The target is a DNA-binding HxlR family transcriptional regulator from Nonomuraea, or possibly one domain of it, with the sequence MLVELGNGPRRFTQLERAIAGISRRMLTVSLRDLERNGLITRTVYPDSPPRVEYATTPLIEDIREPLEALTEWARLAAPAITAARRAYDGSADSHP

The starting design is a 64-residue minibinder with the sequence SRKRRLKAMISLLRMEMMELENAKKRAEKNGDHERAENLQTQLDILSKVLRAVEAELAEVEANQ

The site is largely helical. The binder's first helix lies across a hydrophobic patch formed by target Leu2, Leu34, Leu39, Ile63 and Leu67 and reaches a loop around target Ala20. Its second helix follows the target from Leu70 to the positively charged Arg85 and Arg86. All structures and effects on binding described here are computed predictions, and none is measured. Each step alters the working design, the best binder so far.

The first step makes Ala8→Asn/Leu13→Phe, replacing residues that rest on target Leu39 and Leu67, respectively. In the binder, this pair is predicted to weaken binding greatly, and it is discarded. No reliable complex emerges, so the cause is uncertain: a polar amide may suit the hydrophobic patch poorly, or the ring may be too bulky.

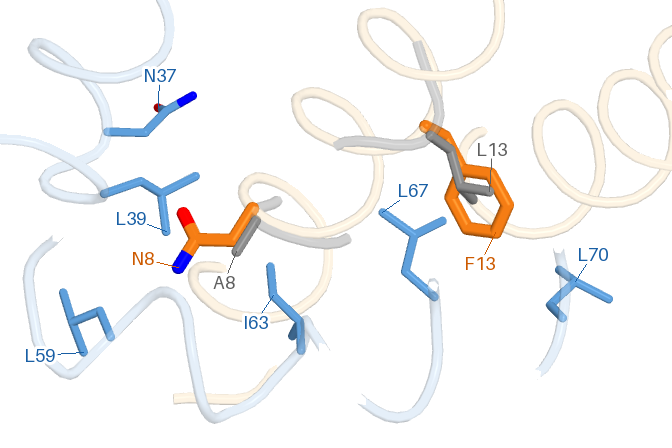
Ala8→Asn/Leu13→Phe is shown near target Leu39 and Leu67, with old side chains in gray, new ones in orange and target residues in blue. Only one of the repeated predictions is pictured each time, with dashes for its possible hydrogen bonds; some don't hold up in repeat predictions, and the text doesn't count them.

Next comes Arg4→Tyr/Gln42→Lys. Binder Arg4 grazes target Leu59, while Gln42 lies against target Ala74 and Arg75. Introducing the pair sharply decreases predicted affinity, so the starting design stays. The binder can no longer be placed with confidence. Lysine might be repelled by target Arg75, but its effect cannot be separated from the tyrosine's.

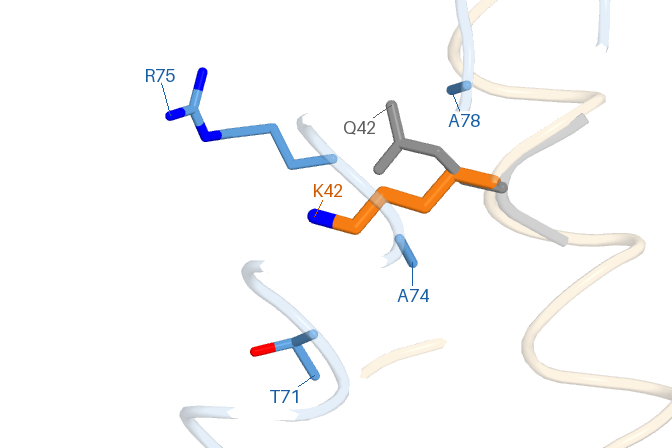
Gln42→Lys is shown beside target Ala74 and Arg75.

In Lys7→Arg/Leu12→Ala/Glu37→Asp, the outgoing lysine skims target Asn37, the leucine sits amid the hydrophobic patch, and the glutamate touches target Thr82 and forms a salt bridge with Arg86. The change seems to help predicted binding, and all three substitutions enter the working design. Binder Arg7 remains peripheral, Ala12 touches only target Leu67, and Asp37 keeps the salt bridge. Binder Ala8 now reaches target Ile63, and binder Met9 meets target Pro66 and Leu67. A smaller residue at position 12 may let the helix settle differently, although no substitution is tested alone.

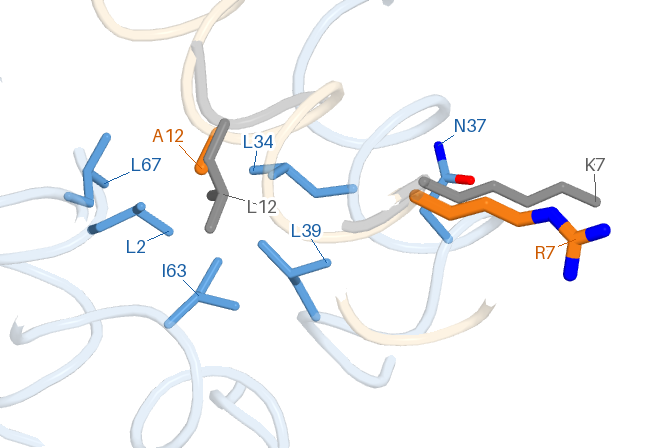
Leu12→Ala and Lys7→Arg are shown with target Leu34, Asn37, Ile63 and Leu67.

Glu16→Asp/Asp37→Glu shortens the side chain lying on target Thr71 and lengthens the one paired with target Arg86. Per the model, this probably impairs recognition, and it is not kept. Binder Asp16 still touches Thr71, and Glu37 regains target Thr82 while holding the salt bridge, so these contacts do not explain the loss.

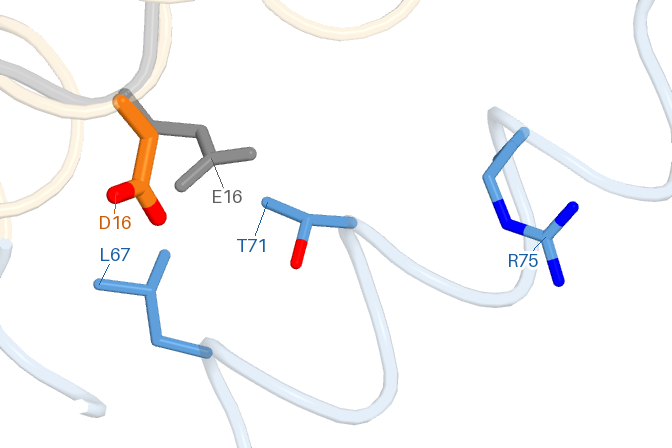
Glu16→Asp is shown near target Leu67, Thr71 and Arg75.

The following step, Arg26→Lys/Asp37→Lys, replaces an arginine hydrogen-bonded to the backbone of target Ala20 and the aspartate paired with target Arg86. Together they weaken modelled binding and are set aside. Binder Lys26 has no lasting partner, and Lys37 puts a positive charge near Arg86. Either the lost hydrogen bond or the reversed charge could contribute.

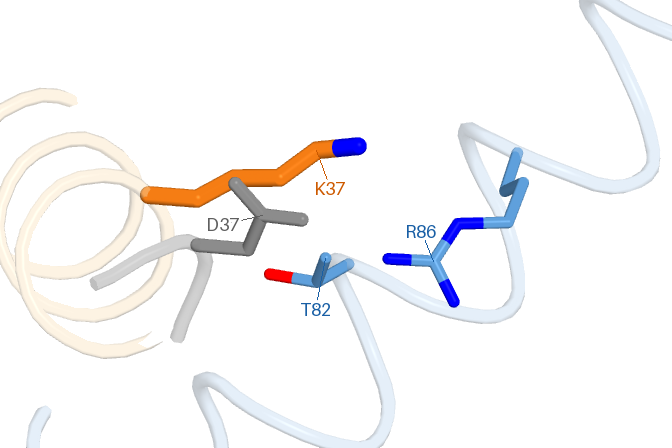
Asp37→Lys is shown with target Thr82 and Arg86.

Ser11→Arg/Met15→Val alters a serine that hydrogen-bonds to target Asp33 and a methionine that touches target Met1. Introducing the pair lowers computed affinity, leaving the working design unchanged. Binder Arg11 lies against target Asn37 and Leu39 without bonding to Asp33, while Val15 trades Met1 for target Leu34. The arginine may be too long for the serine's role, and the valine too short for the methionine's.

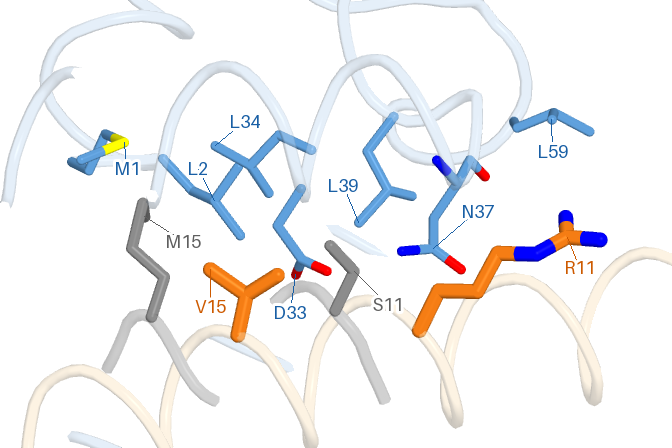
Ser11→Arg/Met15→Val is shown among target Met1, Asp33, Leu34 and Asn37.

Ala8→Phe/Leu13→Val enlarges the alanine nestled among target Leu39, Leu59 and Ile63 and trims the leucine on target Leu67. The change seems to hurt predicted binding badly and is dropped. There is no dependable bound structure to inspect, but a ring plausibly overfills the space around position 8, and valine is less favorable in a helix than leucine.

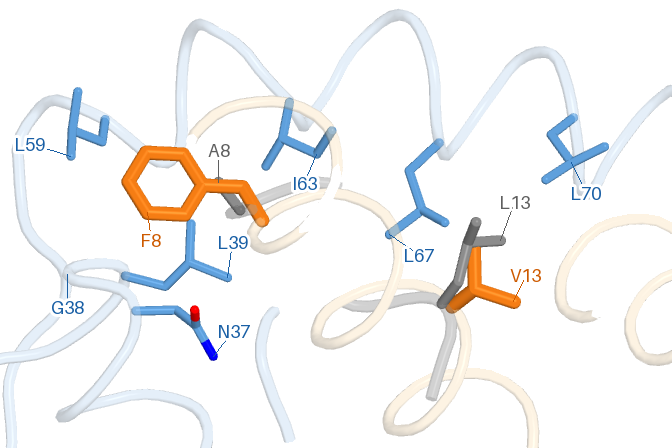
Ala8→Phe/Leu13→Val is shown with target Leu39, Leu59, Ile63 and Leu67.

Asp37→Lys is then made alone, at the salt bridge to target Arg86. Per the model, it probably impairs recognition, so aspartate stays. The lysine touches target Thr82 but brings its charge close to Arg86, and binder Asn38 loses its hydrogen bond to Thr82. This isolated substitution suggests that negative charge matters at position 37.

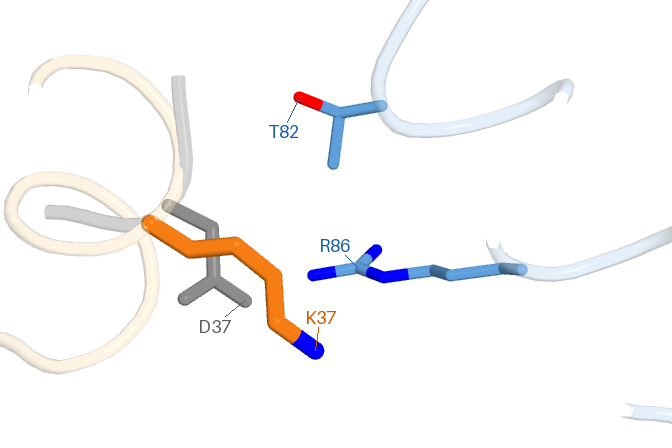
The single substitution Asp37→Lys is shown beside target Thr82 and Arg86.

Met15→Phe changes the first-helix residue resting on target Met1. This substitution is predicted to strengthen binding and joins the working design. The ring keeps Met1 and adds target Leu2, Ile19, Ser30 and Leu34, while binder Asn22 comes against target Ile22. A broad, rigid side chain probably fills this mostly nonpolar hollow better than flexible methionine.

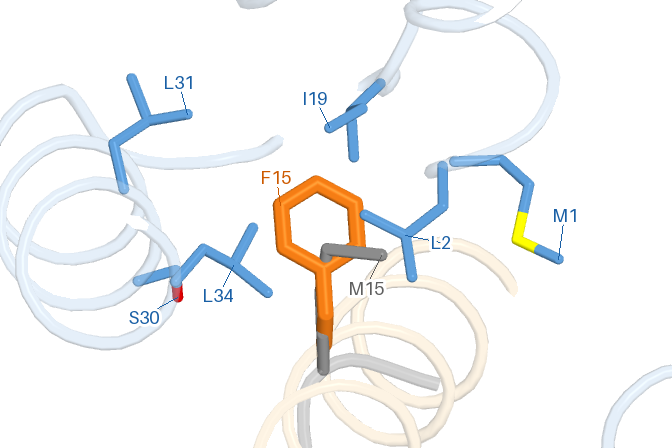
Met15→Phe is shown among target Met1, Leu2, Ile19, Ser30 and Leu34.

Ala8→Arg acts on the methyl group between target Leu39, Leu59 and Ile63. Introducing it decreases expected affinity, and alanine is retained. The arginine loses Ile63, and binder Arg4 parts from Leu59, suggesting that a long, charged side chain fits awkwardly in this hydrophobic space.

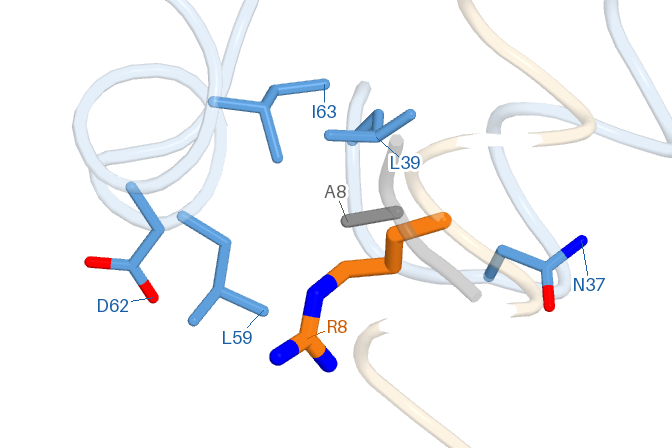
Ala8→Arg is shown near target Leu39, Leu59, Asp62 and Ile63.

Arg4→Tyr/Phe15→Asn replaces the arginine on target Leu59 and the ring in the hollow by target Met1 and Leu34. The change seems to hurt severely in the prediction and is rejected. Binder Tyr4 finds no steady partner. Binder Asn15 hydrogen-bonds to target Ser30 and touches Leu34, but gives up target Met1, Leu2 and Ile19. The polar bond probably cannot repay the lost packing, though the tyrosine may share the blame.

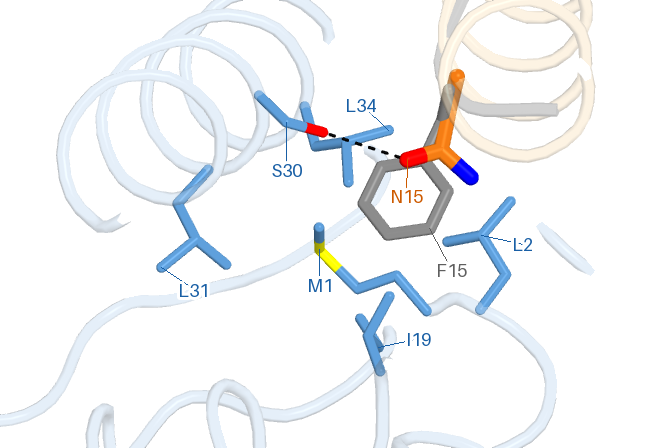
Phe15→Asn is shown with target Met1, Leu2, Ser30 and Leu34.

Ala8→Leu/Asp37→Glu/Gln42→Arg spans both helices. The alanine touches target Leu39, Leu59 and Ile63, the aspartate pairs with target Arg86, and the glutamine lies on target Ala74, Arg75 and Ala78. Per the model, the combination probably impairs recognition, and none of it is kept. Binder Leu8 loses Leu59, Arg42 loses Ala74, and although Glu37 pairs with Arg86, binder Glu34 no longer does. Crowding at position 8 is one of several possible causes.

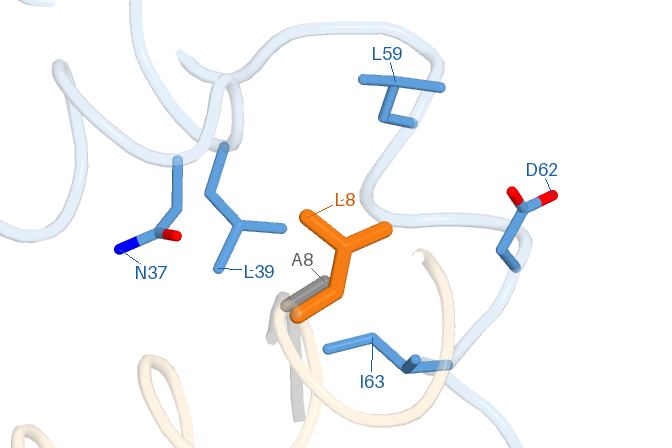
Ala8→Leu is shown beside target Leu39, Leu59 and Ile63.

Leu13→Trp/Asp37→Lys changes the residues facing target Leu67 and Arg86. The pair greatly weakens predicted binding and is not adopted. No trustworthy binding arrangement is found. Because the lysine alone costs less in an earlier working design, the bulky tryptophan probably adds a penalty of its own.

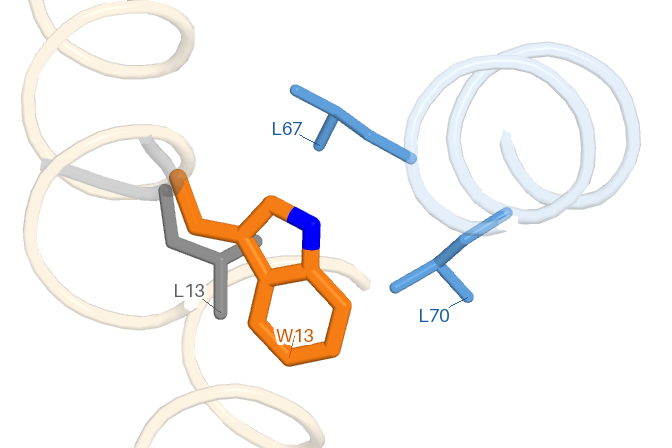
Leu13→Trp is shown next to target Leu67 and Leu70.

In Ser11→Arg/Asn22→Asp/Ile45→Leu, the original serine hydrogen-bonds to target Asp33 and Asn37, the asparagine touches target Ile22, and the isoleucine lies on target Trp73 and Ala74. Introducing all three steeply reduces computed affinity, so the working design stands. The binder's placement becomes uncertain, leaving no contacts to interpret. Arginine at position 11 again accompanies a loss, but is never tested alone.

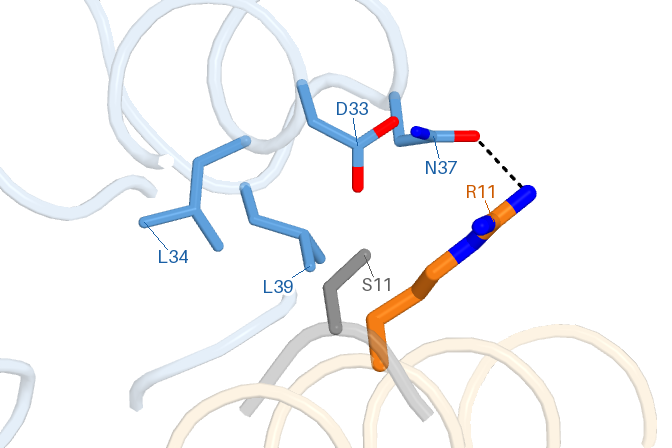
Ser11→Arg is shown near target Asp33, Leu34, Asn37 and Leu39.

Asn22→Val/Thr41→Val replaces the asparagine on target Ile22 and a threonine that touches target Ala78 and Ile81 and hydrogen-bonds to Thr82. The change seems to help modelled binding, and both valines are carried forward. Binder Val22 contacts target Gly21, Ile22 and Met26, while Val41 contacts target Ala78, Ile81, Thr82 and Arg85. Wider nonpolar packing may outweigh the lost hydrogen bond, although each valine's share is unknown.

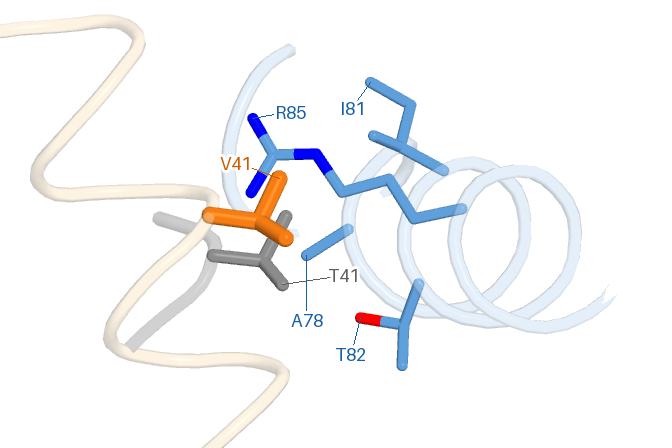
Thr41→Val is shown with target Ala78, Ile81, Thr82 and Arg85.

Arg4→Ala/Phe15→Met/Val41→Thr shortens the arginine on target Leu59 and restores the starting residues at the hollow by target Leu2 and the surface around target Ile81. Per the model, this probably impairs recognition severely, and it is discarded. Binder Ala4 only brushes Leu59, Met15 loses Leu2, and Thr41 regains its hydrogen bond to target Thr82 but leaves Arg85. Thinner packing across these positions is the likely cause.

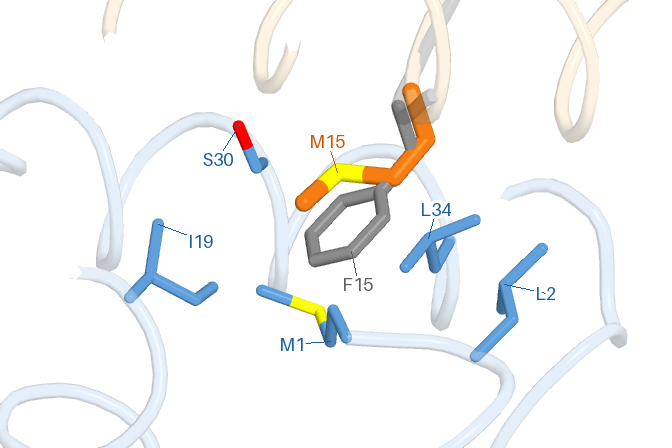
Phe15→Met is shown among target Met1, Leu2, Ser30 and Leu34.

Glu16→Leu removes the charge from the side chain against target Thr71. This substitution is predicted to weaken binding greatly, so glutamate remains. The leucine lies on target Leu67 instead, and on the other helix binder Glu34 and Asp37 lose their salt bridges to target Arg86. The new hydrophobic contact may shift the whole binder at the expense of distant interactions.

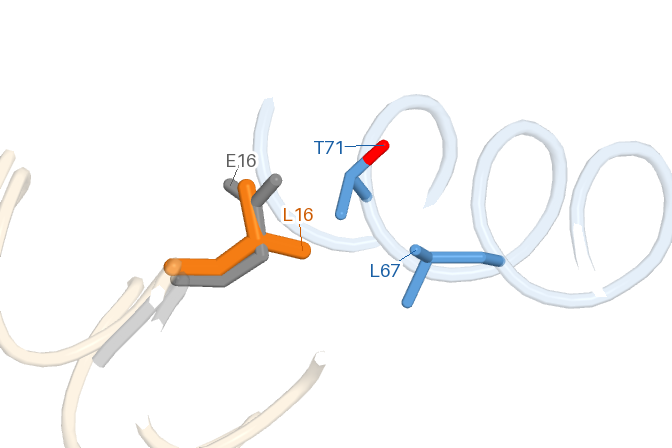
Glu16→Leu is shown beside target Leu67 and Thr71.

Glu61→Ile alters a residue near the binder's C-terminus that has no stable contact with the target. Introducing it leaves predicted affinity about the same, and it is not taken up. The isoleucine also stays clear of the target, which probably explains the indifference.

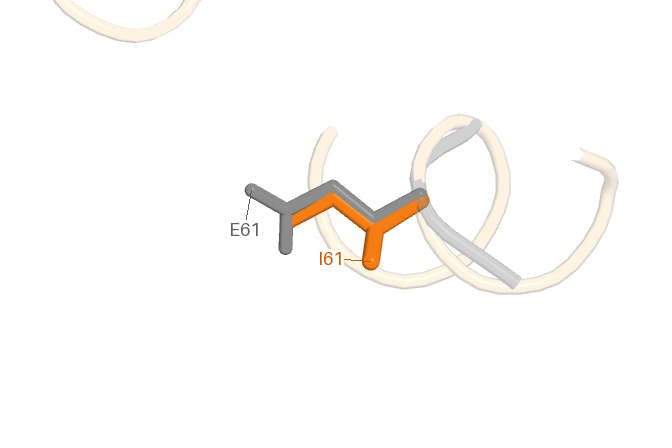
Glu61→Ile is shown with no target residue close enough to draw.

The best design overall carries Lys7→Arg/Leu12→Ala/Met15→Phe/Asn22→Val/Glu37→Asp/Thr41→Val. It has a confidently modelled interface and is predicted to bind far better than the starting design. Its sequence is SRKRRLRAMISALRFEMMELEVAKKRAEKNGDHERADNLQVQLDILSKVLRAVEAELAEVEANQ

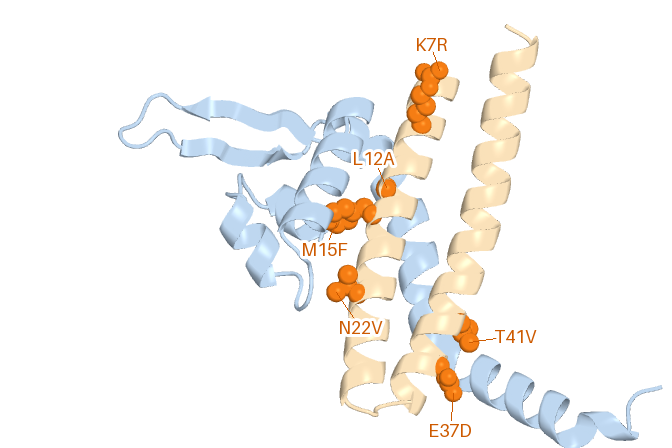
The whole final complex is shown with the target in pale blue, the binder in pale orange and side chains that differ from the start as orange spheres.

The predictions favor a first helix whose side chains match the room the target offers. Phenylalanine at binder position 15, against target Met1, Leu2, Ser30 and Leu34, is the one gain traced to a single substitution. Alanine suits position 8, serine at 11 bonds to target Asp33, and leucine at 13 covers target Leu67. Alanine at 12 and valine at 22 are favored as parts of combined substitutions. On the second helix, the favored design sets nonpolar Val41, Ile45, Leu46 and Val49 along the target helix, with acidic Glu34, Asp37 and Asp44 facing target Arg85 and Arg86.

The predictions argue most directly against arginine at binder position 8, lysine at 37 and leucine in place of Glu16, which shows that added hydrophobicity does not help everywhere. With less certainty, since these come only in combinations, they also disfavor other enlargements of Ala8, replacements of Leu13, tyrosine at 4, arginine at 11, small side chains at 15 and positive charge at 42.